Engineer: The target is a nuclear transport factor 2 family protein from the Bacteroidota/Chlorobiota group: MANPQWVLDLLKSVDDNDSDKFVSFLTDDCEFKFGNADAVKGNANVKAAVEGFFGSIKGLKHSNIETIISGDVVVTPGLVTYTRHNGTTLSVNFCNLFRMKGDKIQNYNIYIDISQLYA

The starting design is a 72-residue minibinder: SLAELANELFDLMNNGDIKGAEKMVPKLDDKEFVEVLEKFIDYDEDKGDSKGLERFIALFVRAYRRVRRRKQ

Folding the sequences together gives this model.
């Protein structure tokens, strides 16, 4: 199935480290859960959290994205390649599950194993 | 039932039986896939360990996508 353009734009905003663009896809009171980390609530808090994560790595790139939609739930499995500050890389499979409120993301859940990212 | 399927998939994945899990996926439509996935997330949140869930979701989604591609 073809990926909706807004999904591609969302993930590109992350690849571009564009935290303002990234949070523009989220509701004001969104909840964001990245792997095993505690959930972060609120658009401004999510922006700060993703900016902190962007600072911990040199970069990232999403690839192999697919989109599965049922009602207000959007599932996007894919591959992400992180580049560490020392130039080495880590590629891991991930799966996002979004619960939508209108055309914005109310719950942003990232299921990913980054245990090796900082090892 | 969907609940039984979700429980069996969880057990297979915990035991590392990926081929068994892949055999059970093929008949799900997108709605059923999302419902099963949400049940796994709810179960794993009760247990407090998402590392197994992350690997399971990746494999489950991959198996599901292969079934969908063959039908297309």
């Amino acid at each position: 199935m073809a990926n909706p353009q807004w999904v591609l734009d969302l993930l590109k905003s992350v690849d571009d480290n564009d935290s303002d663009k990234f949070v523009s896809f989220l509701t004001d009171d969104c909840e964001f859960k990245f792997g095993n980390a505690d959930a972060v609530k609120g658009n401004a808090n999510v922006k700060a959290a993703v900016e902190g994560f962007f600072g911990s790595i040199k970069g990232l790139k999403h690839s192999n994205i697919e989109t599965i939609i049922s009602g207000d739930v959007v599932v996007t499995p894919g591959l992400v390649t992180y580049t560490r500050h020392n130039g080495t890389t880590l590629s891991v499979n991930f799966c996002n599950l979004f619960r939508m409120k209108g055309d914005k993301i109310q719950n942003y859940n990232i299921y990913i194993d980054i245990s090796q990212l900082y090892a | 039932s969907l609940a039984e399927l979700a429980n069996e998939l969880f057990d297979l994945m915990n035991n590392g039986d990926i081929k068994g899990a892949e055999k059970m996926v093929p008949k799900l439509d997108d709605k059923e896939f999302v419902e099963v996935l949400e049940k796994f997330i709810d179960y794993d949140e009760d247990k407090g360990d998402s590392k197994g869930l992350e690997r399971f979701i990746a494999l489950f989604v991959r198996a599901y996508r292969r079934v969908r591609r063959r039908k297309q």

Where do they meet?

Analyst: Mostly on the target's strands. Binder helix 3 covers target I68, V73, V75 and L97, while helix 4 reaches P77, C95, Y111 and the loop residues N36 and E66. Every structure and outcome here is a computed prediction, with no binding measurements behind it.

Engineer: What happens with D30F, V34A and R62K in the binder?

Analyst: The modelled interaction gets much weaker. D30 originally rests against target I68, V34 against S70 and V73, and R62 grazes N93. The variant cannot be placed reliably, so the cause is unclear.

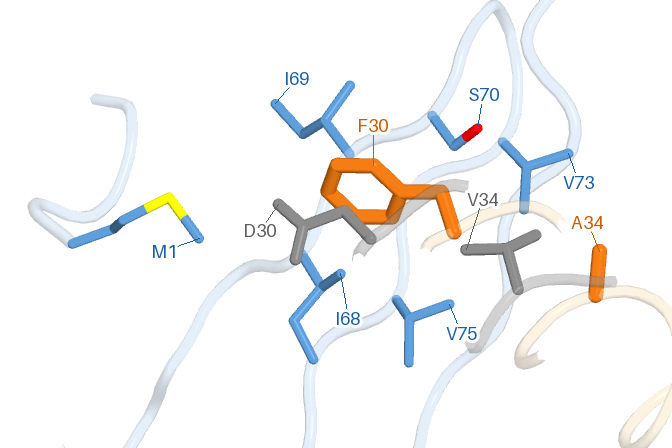
D30F and V34A, overlaid on the earlier pose near target I68, S70 and V73, with old side chains gray, new ones orange and target residues blue. These views use one predicted model apiece and draw its polar contacts as dashes; some don't hold up in repeat predictions, and the text doesn't count them.

Engineer: And F33M, E45L and Y64W?

Analyst: That variant is far less likely to bind, by the model, and its position is uncertain. Binder E45 has no lasting contact, but F33 and Y64 both lean on target I68, so reshaping that aromatic pair may spoil the fit.

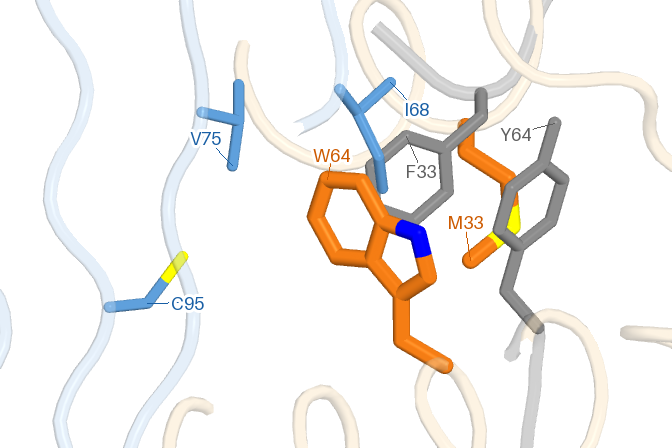
Y64W and F33M with target I68, V75 and C95.

Engineer: What about F33R with E54K?

Analyst: They are expected to hurt badly, leaving no dependable placement. Lysine would remove the like-charge pairing of binder E54 with target D113, but arginine puts a charge where F33 covers hydrophobic I68. Either could be responsible.

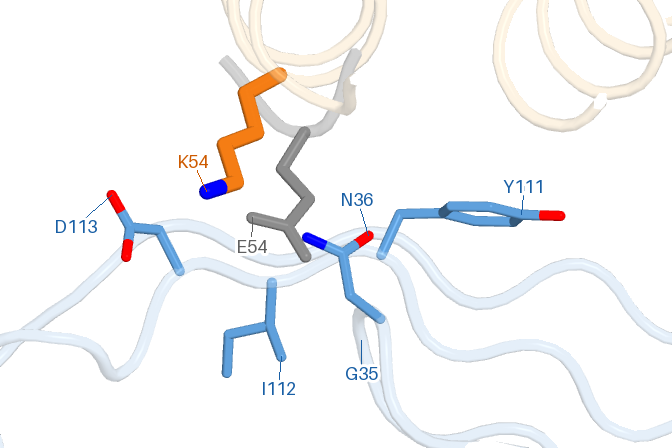
E54K near target Y111, I112 and D113.

Engineer: And E54N alone?

Analyst: Predicted binding is about the same. Asparagine keeps the contacts with target Y111 and I112, removes the charge beside D113 and hydrogen-bonds to the I112 backbone. That looks favorable, yet the starting design remains the incumbent.

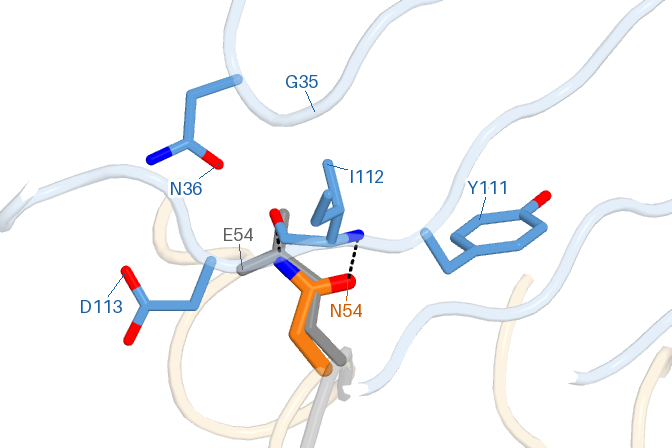
E54N with target Y111, I112 and D113.

Engineer: How do E38L and A58I fare?

Analyst: The modelled interaction gets stronger, and this variant becomes the incumbent. Binder position 38 trades a salt bridge with target R99 for hydrophobic contact with L97. Where A58 only grazes N93, isoleucine reaches N93, F94 and C95. Binder R68 also engages target E66 and I68. Fuller coverage of the strands may explain the gain.

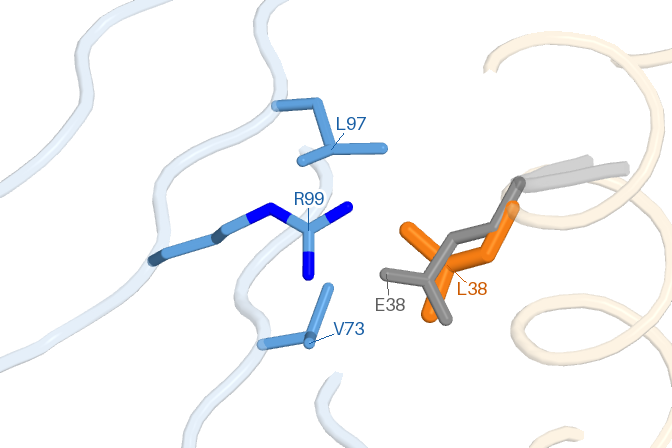
E38L with target V73, L97 and R99.

Engineer: What do K51N, R65V and V67A do?

Analyst: They are predicted to strengthen binding and are carried forward. Binder N51 hydrogen-bonds to target N36, which lysine hardly reaches. V65 gives up arginine's salt bridge with E66 and hydrogen bond to the target's N64 backbone, but still touches E66 and P77. Position 67 stays off the interface, while binder R62 gains a hydrogen bond to N93. The new polar contacts may offset the losses.

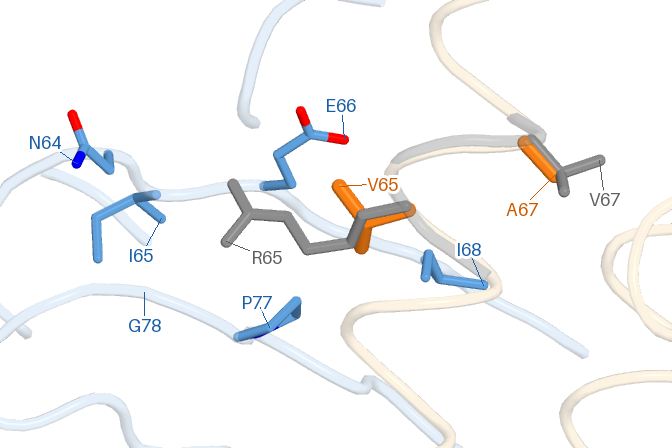
R65V and V67A with target N64, E66 and P77.

Engineer: How about P26S, S50D and E54N?

Analyst: The variant is superior by the score and takes over as incumbent. Position 50 loses its hydrogen bond to target N36, but N54 bonds to both N36 and the I112 backbone. Binder R55 forms a salt bridge with D113, and position 26 stays clear of the target. E54N alone is neutral in the starting design, so any benefit from it seems to depend on its surroundings.

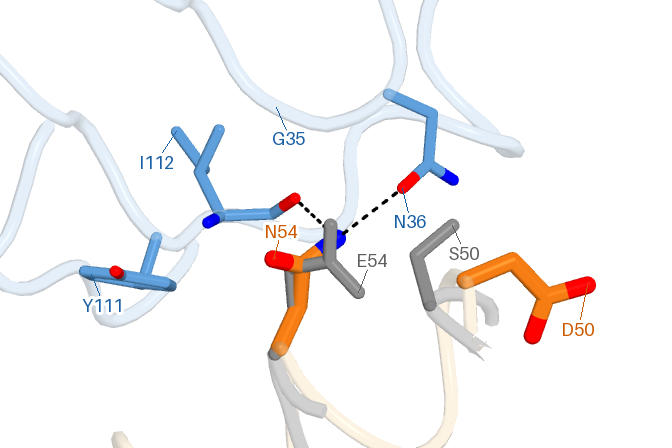
E54N and S50D with target N36, Y111 and I112.

Engineer: What does R68K do?

Analyst: By the model, the likelihood of binding is essentially unchanged, and the incumbent stays. Lysine loses arginine's contact with target I68, while binder V61 picks up V75. That arginine contact appears dispensable here.

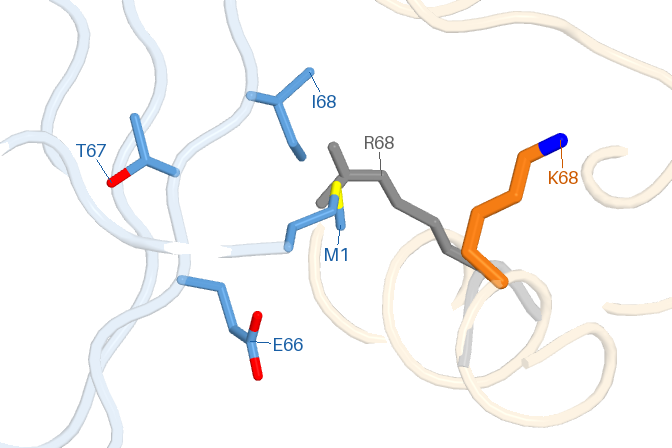
R68K with target E66, T67 and I68.

Engineer: And L12A, V25L, V61A and R69K?

Analyst: Together they are expected to help, and all are kept. Binder positions 12 and 25 lie off the interface, and K69 preserves the salt bridge with target E66. A61 still touches P77, while binder I57 gains the C95 contact that valine gives up. R55's bridge to D113 disappears. The smaller alanine may let the helix settle, but no substitution is isolated.

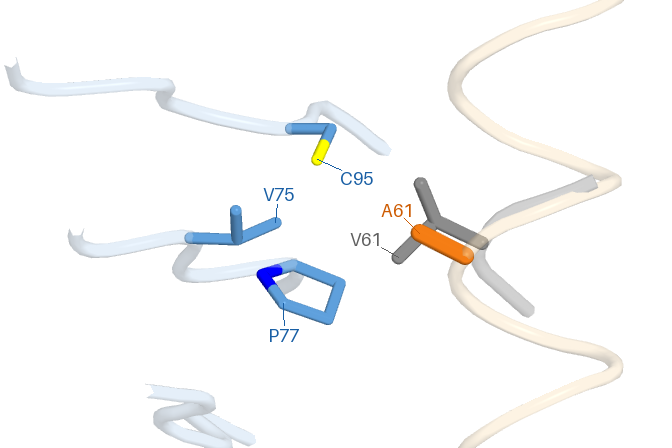
V61A with target V75, P77 and C95.

Engineer: What about D44F?

Analyst: It makes the design more likely to bind, by the model, and joins the incumbent. Neither side chain holds on to the target. Binder N54 loses contact with Y111, and R62 its hydrogen bond to N93, so the contacts do not explain the gain.

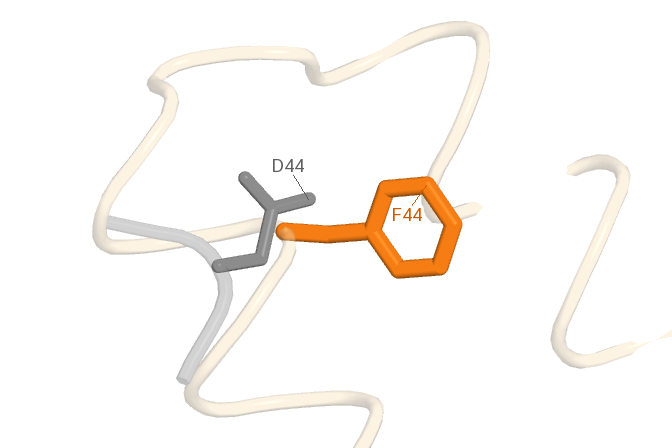
D44F, with no target residue near enough to draw.

Engineer: How do L28F, F56Q, R62Q and Y64F compare?

Analyst: They are inferior by the score and are dropped. Q62 adds a hydrogen bond to target N93 and F64 keeps tyrosine's contact with I68, though binder I58 loses I112. Positions 28 and 56 have no lasting target contact, but replacing hydrophobic F56 with glutamine might unsettle the binder's own fold.

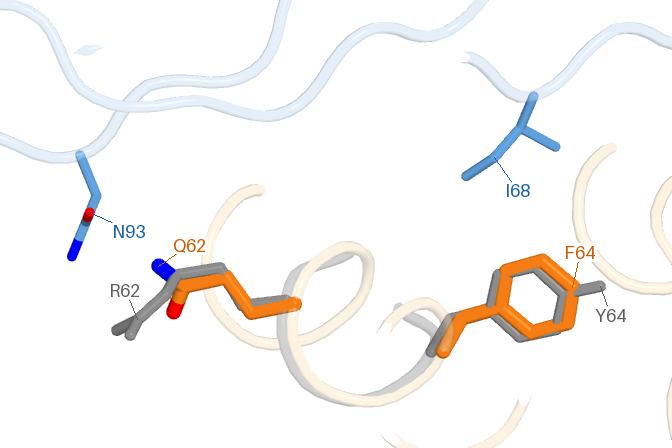
R62Q and Y64F with target I68 and N93.

Engineer: And L37K, L38V, L53E and Y64V?

Analyst: These are predicted to weaken binding greatly, with no trustworthy arrangement of the complex. In the incumbent, L37 covers target V75 and L97, L53 meets Y111 and Y64 meets I68, while L38 now only brushes the surface. Two charges replace hydrophobic contacts and an aromatic ring disappears, any of which could be costly.

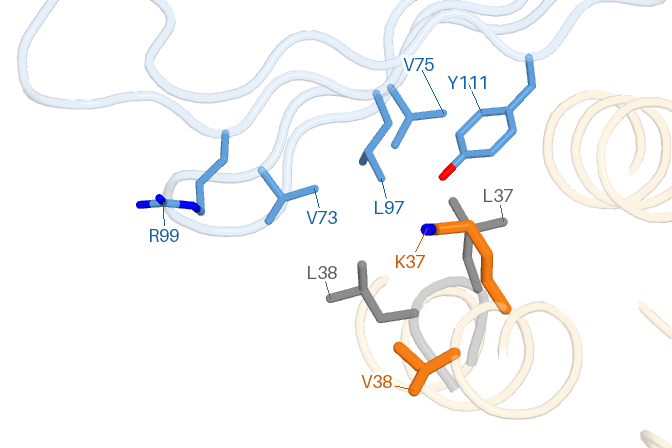
L37K and L38V with target V73, V75, L97 and R99.

Engineer: What happens with I58A?

Analyst: The modelled interaction holds about steady, and the incumbent keeps isoleucine. Alanine retains target F94 but loses N93, Y111 and I112. Binder R55 regains its salt bridge with D113, while R68 loses its bridge to E66. Bulk at 58 seems optional in this background.

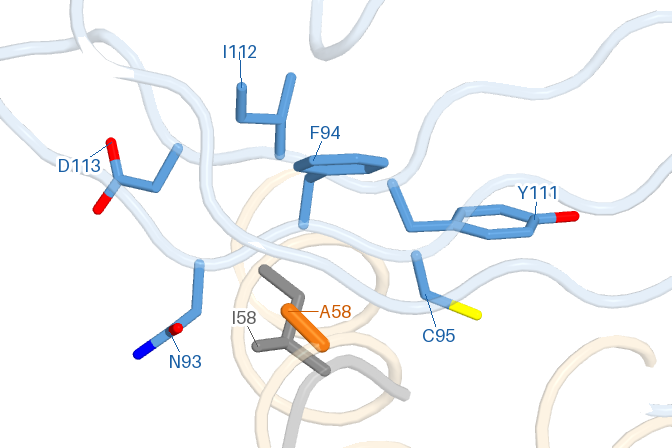
I58A with target N93, F94, Y111 and I112.

Engineer: And F33I, I57Y and I58L?

Analyst: The variant is far inferior by the score. I33 still touches target I68, Y57 adds L97 to C95 and Y111, and L58 loses N93. Elsewhere, binder I41 loses Y111, and N54 loses I112 and its hydrogen bond to N36. The larger tyrosine may displace its neighbors, though it is not tested alone.

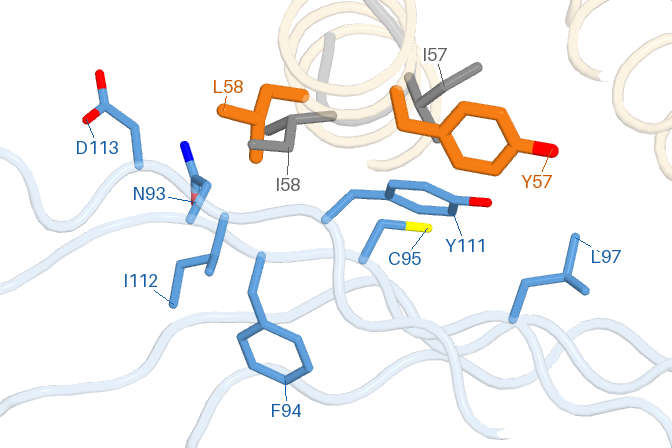
I58L and I57Y with target F94, C95, L97 and Y111.

Engineer: What about D50I, I58E, A61I and R68K?

Analyst: The modelled interaction becomes much weaker. I50 sits closer against target N36 and I61 adds V75, but binder I57 loses C95. E58 keeps only N93, and K68 loses arginine's links to E66 and the T67 backbone. Since alanine is tolerated at 58, charge there is a likelier problem than lost contact, although crowding at 61 is also plausible.

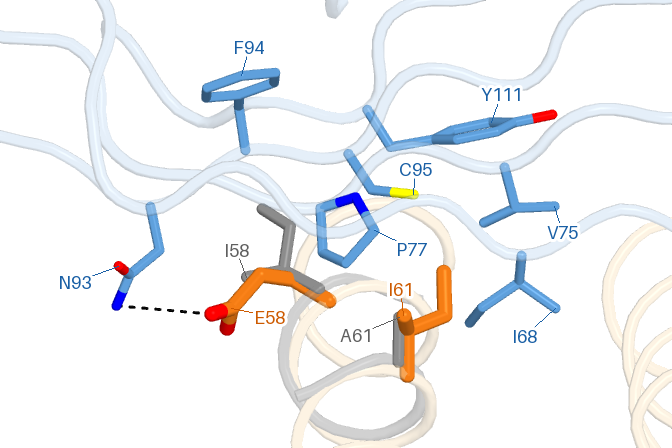
I58E and A61I with target V75, P77, N93 and C95.

Engineer: And F33L with L37R?

Analyst: The pair is expected to hurt severely, and the model cannot settle on a placement. Leucine removes the ring against target I68, and arginine brings charge to the position covering V75 and L97. Lysine at 37 accompanies a similar result, suggesting that this patch disfavors charge.

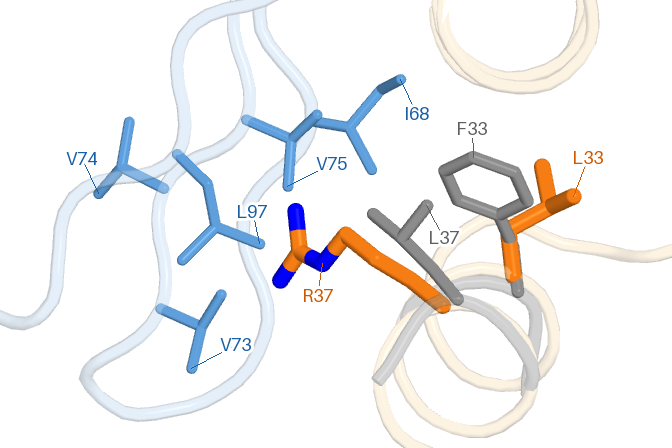
L37R and F33L, overlaid on the earlier pose near target I68, V75 and L97.

Engineer: Which design is best overall?

Analyst: The incumbent that gains D44F, which also carries L12A, V25L, P26S, E38L, S50D, K51N, E54N, A58I, V61A, R65V, V67A and R69K. It is predicted to bind far more strongly than the starting design, with a confidently modelled interface.

Its sequence is: SLAELANELFDAMNNGDIKGAEKMLSKLDDKEFVEVLLKFIDYFEDKGDDNGLNRFIILFARAYVRARKRKQ

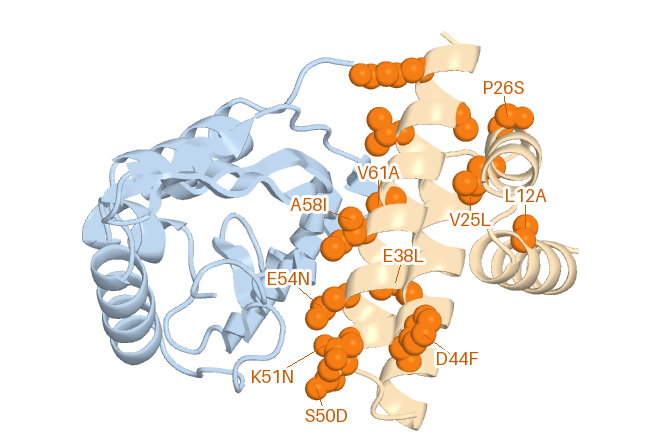
The final complex, with the target pale blue, the binder pale orange and side chains that differ from the start as orange spheres.

Engineer: What does this target want from a binder?

Analyst: The predictions favor a hydrophobic center: binder F33 and Y64 against target I68, V34 against V73, L37 over V75 and L97, and I41, L53 and I57 around Y111. Position 58 accepts isoleucine or alanine, and a small residue suits 61 beside P77. At the edges, they favor asparagines at 51 and 54 for hydrogen bonds to target N36, and basic residues at 68 and 69 near E66.

They argue against charge at 33, 37, 53 or 58, replacing F33, and enlarging 57 or 61. Those warnings come from combined substitutions, so each is an inference.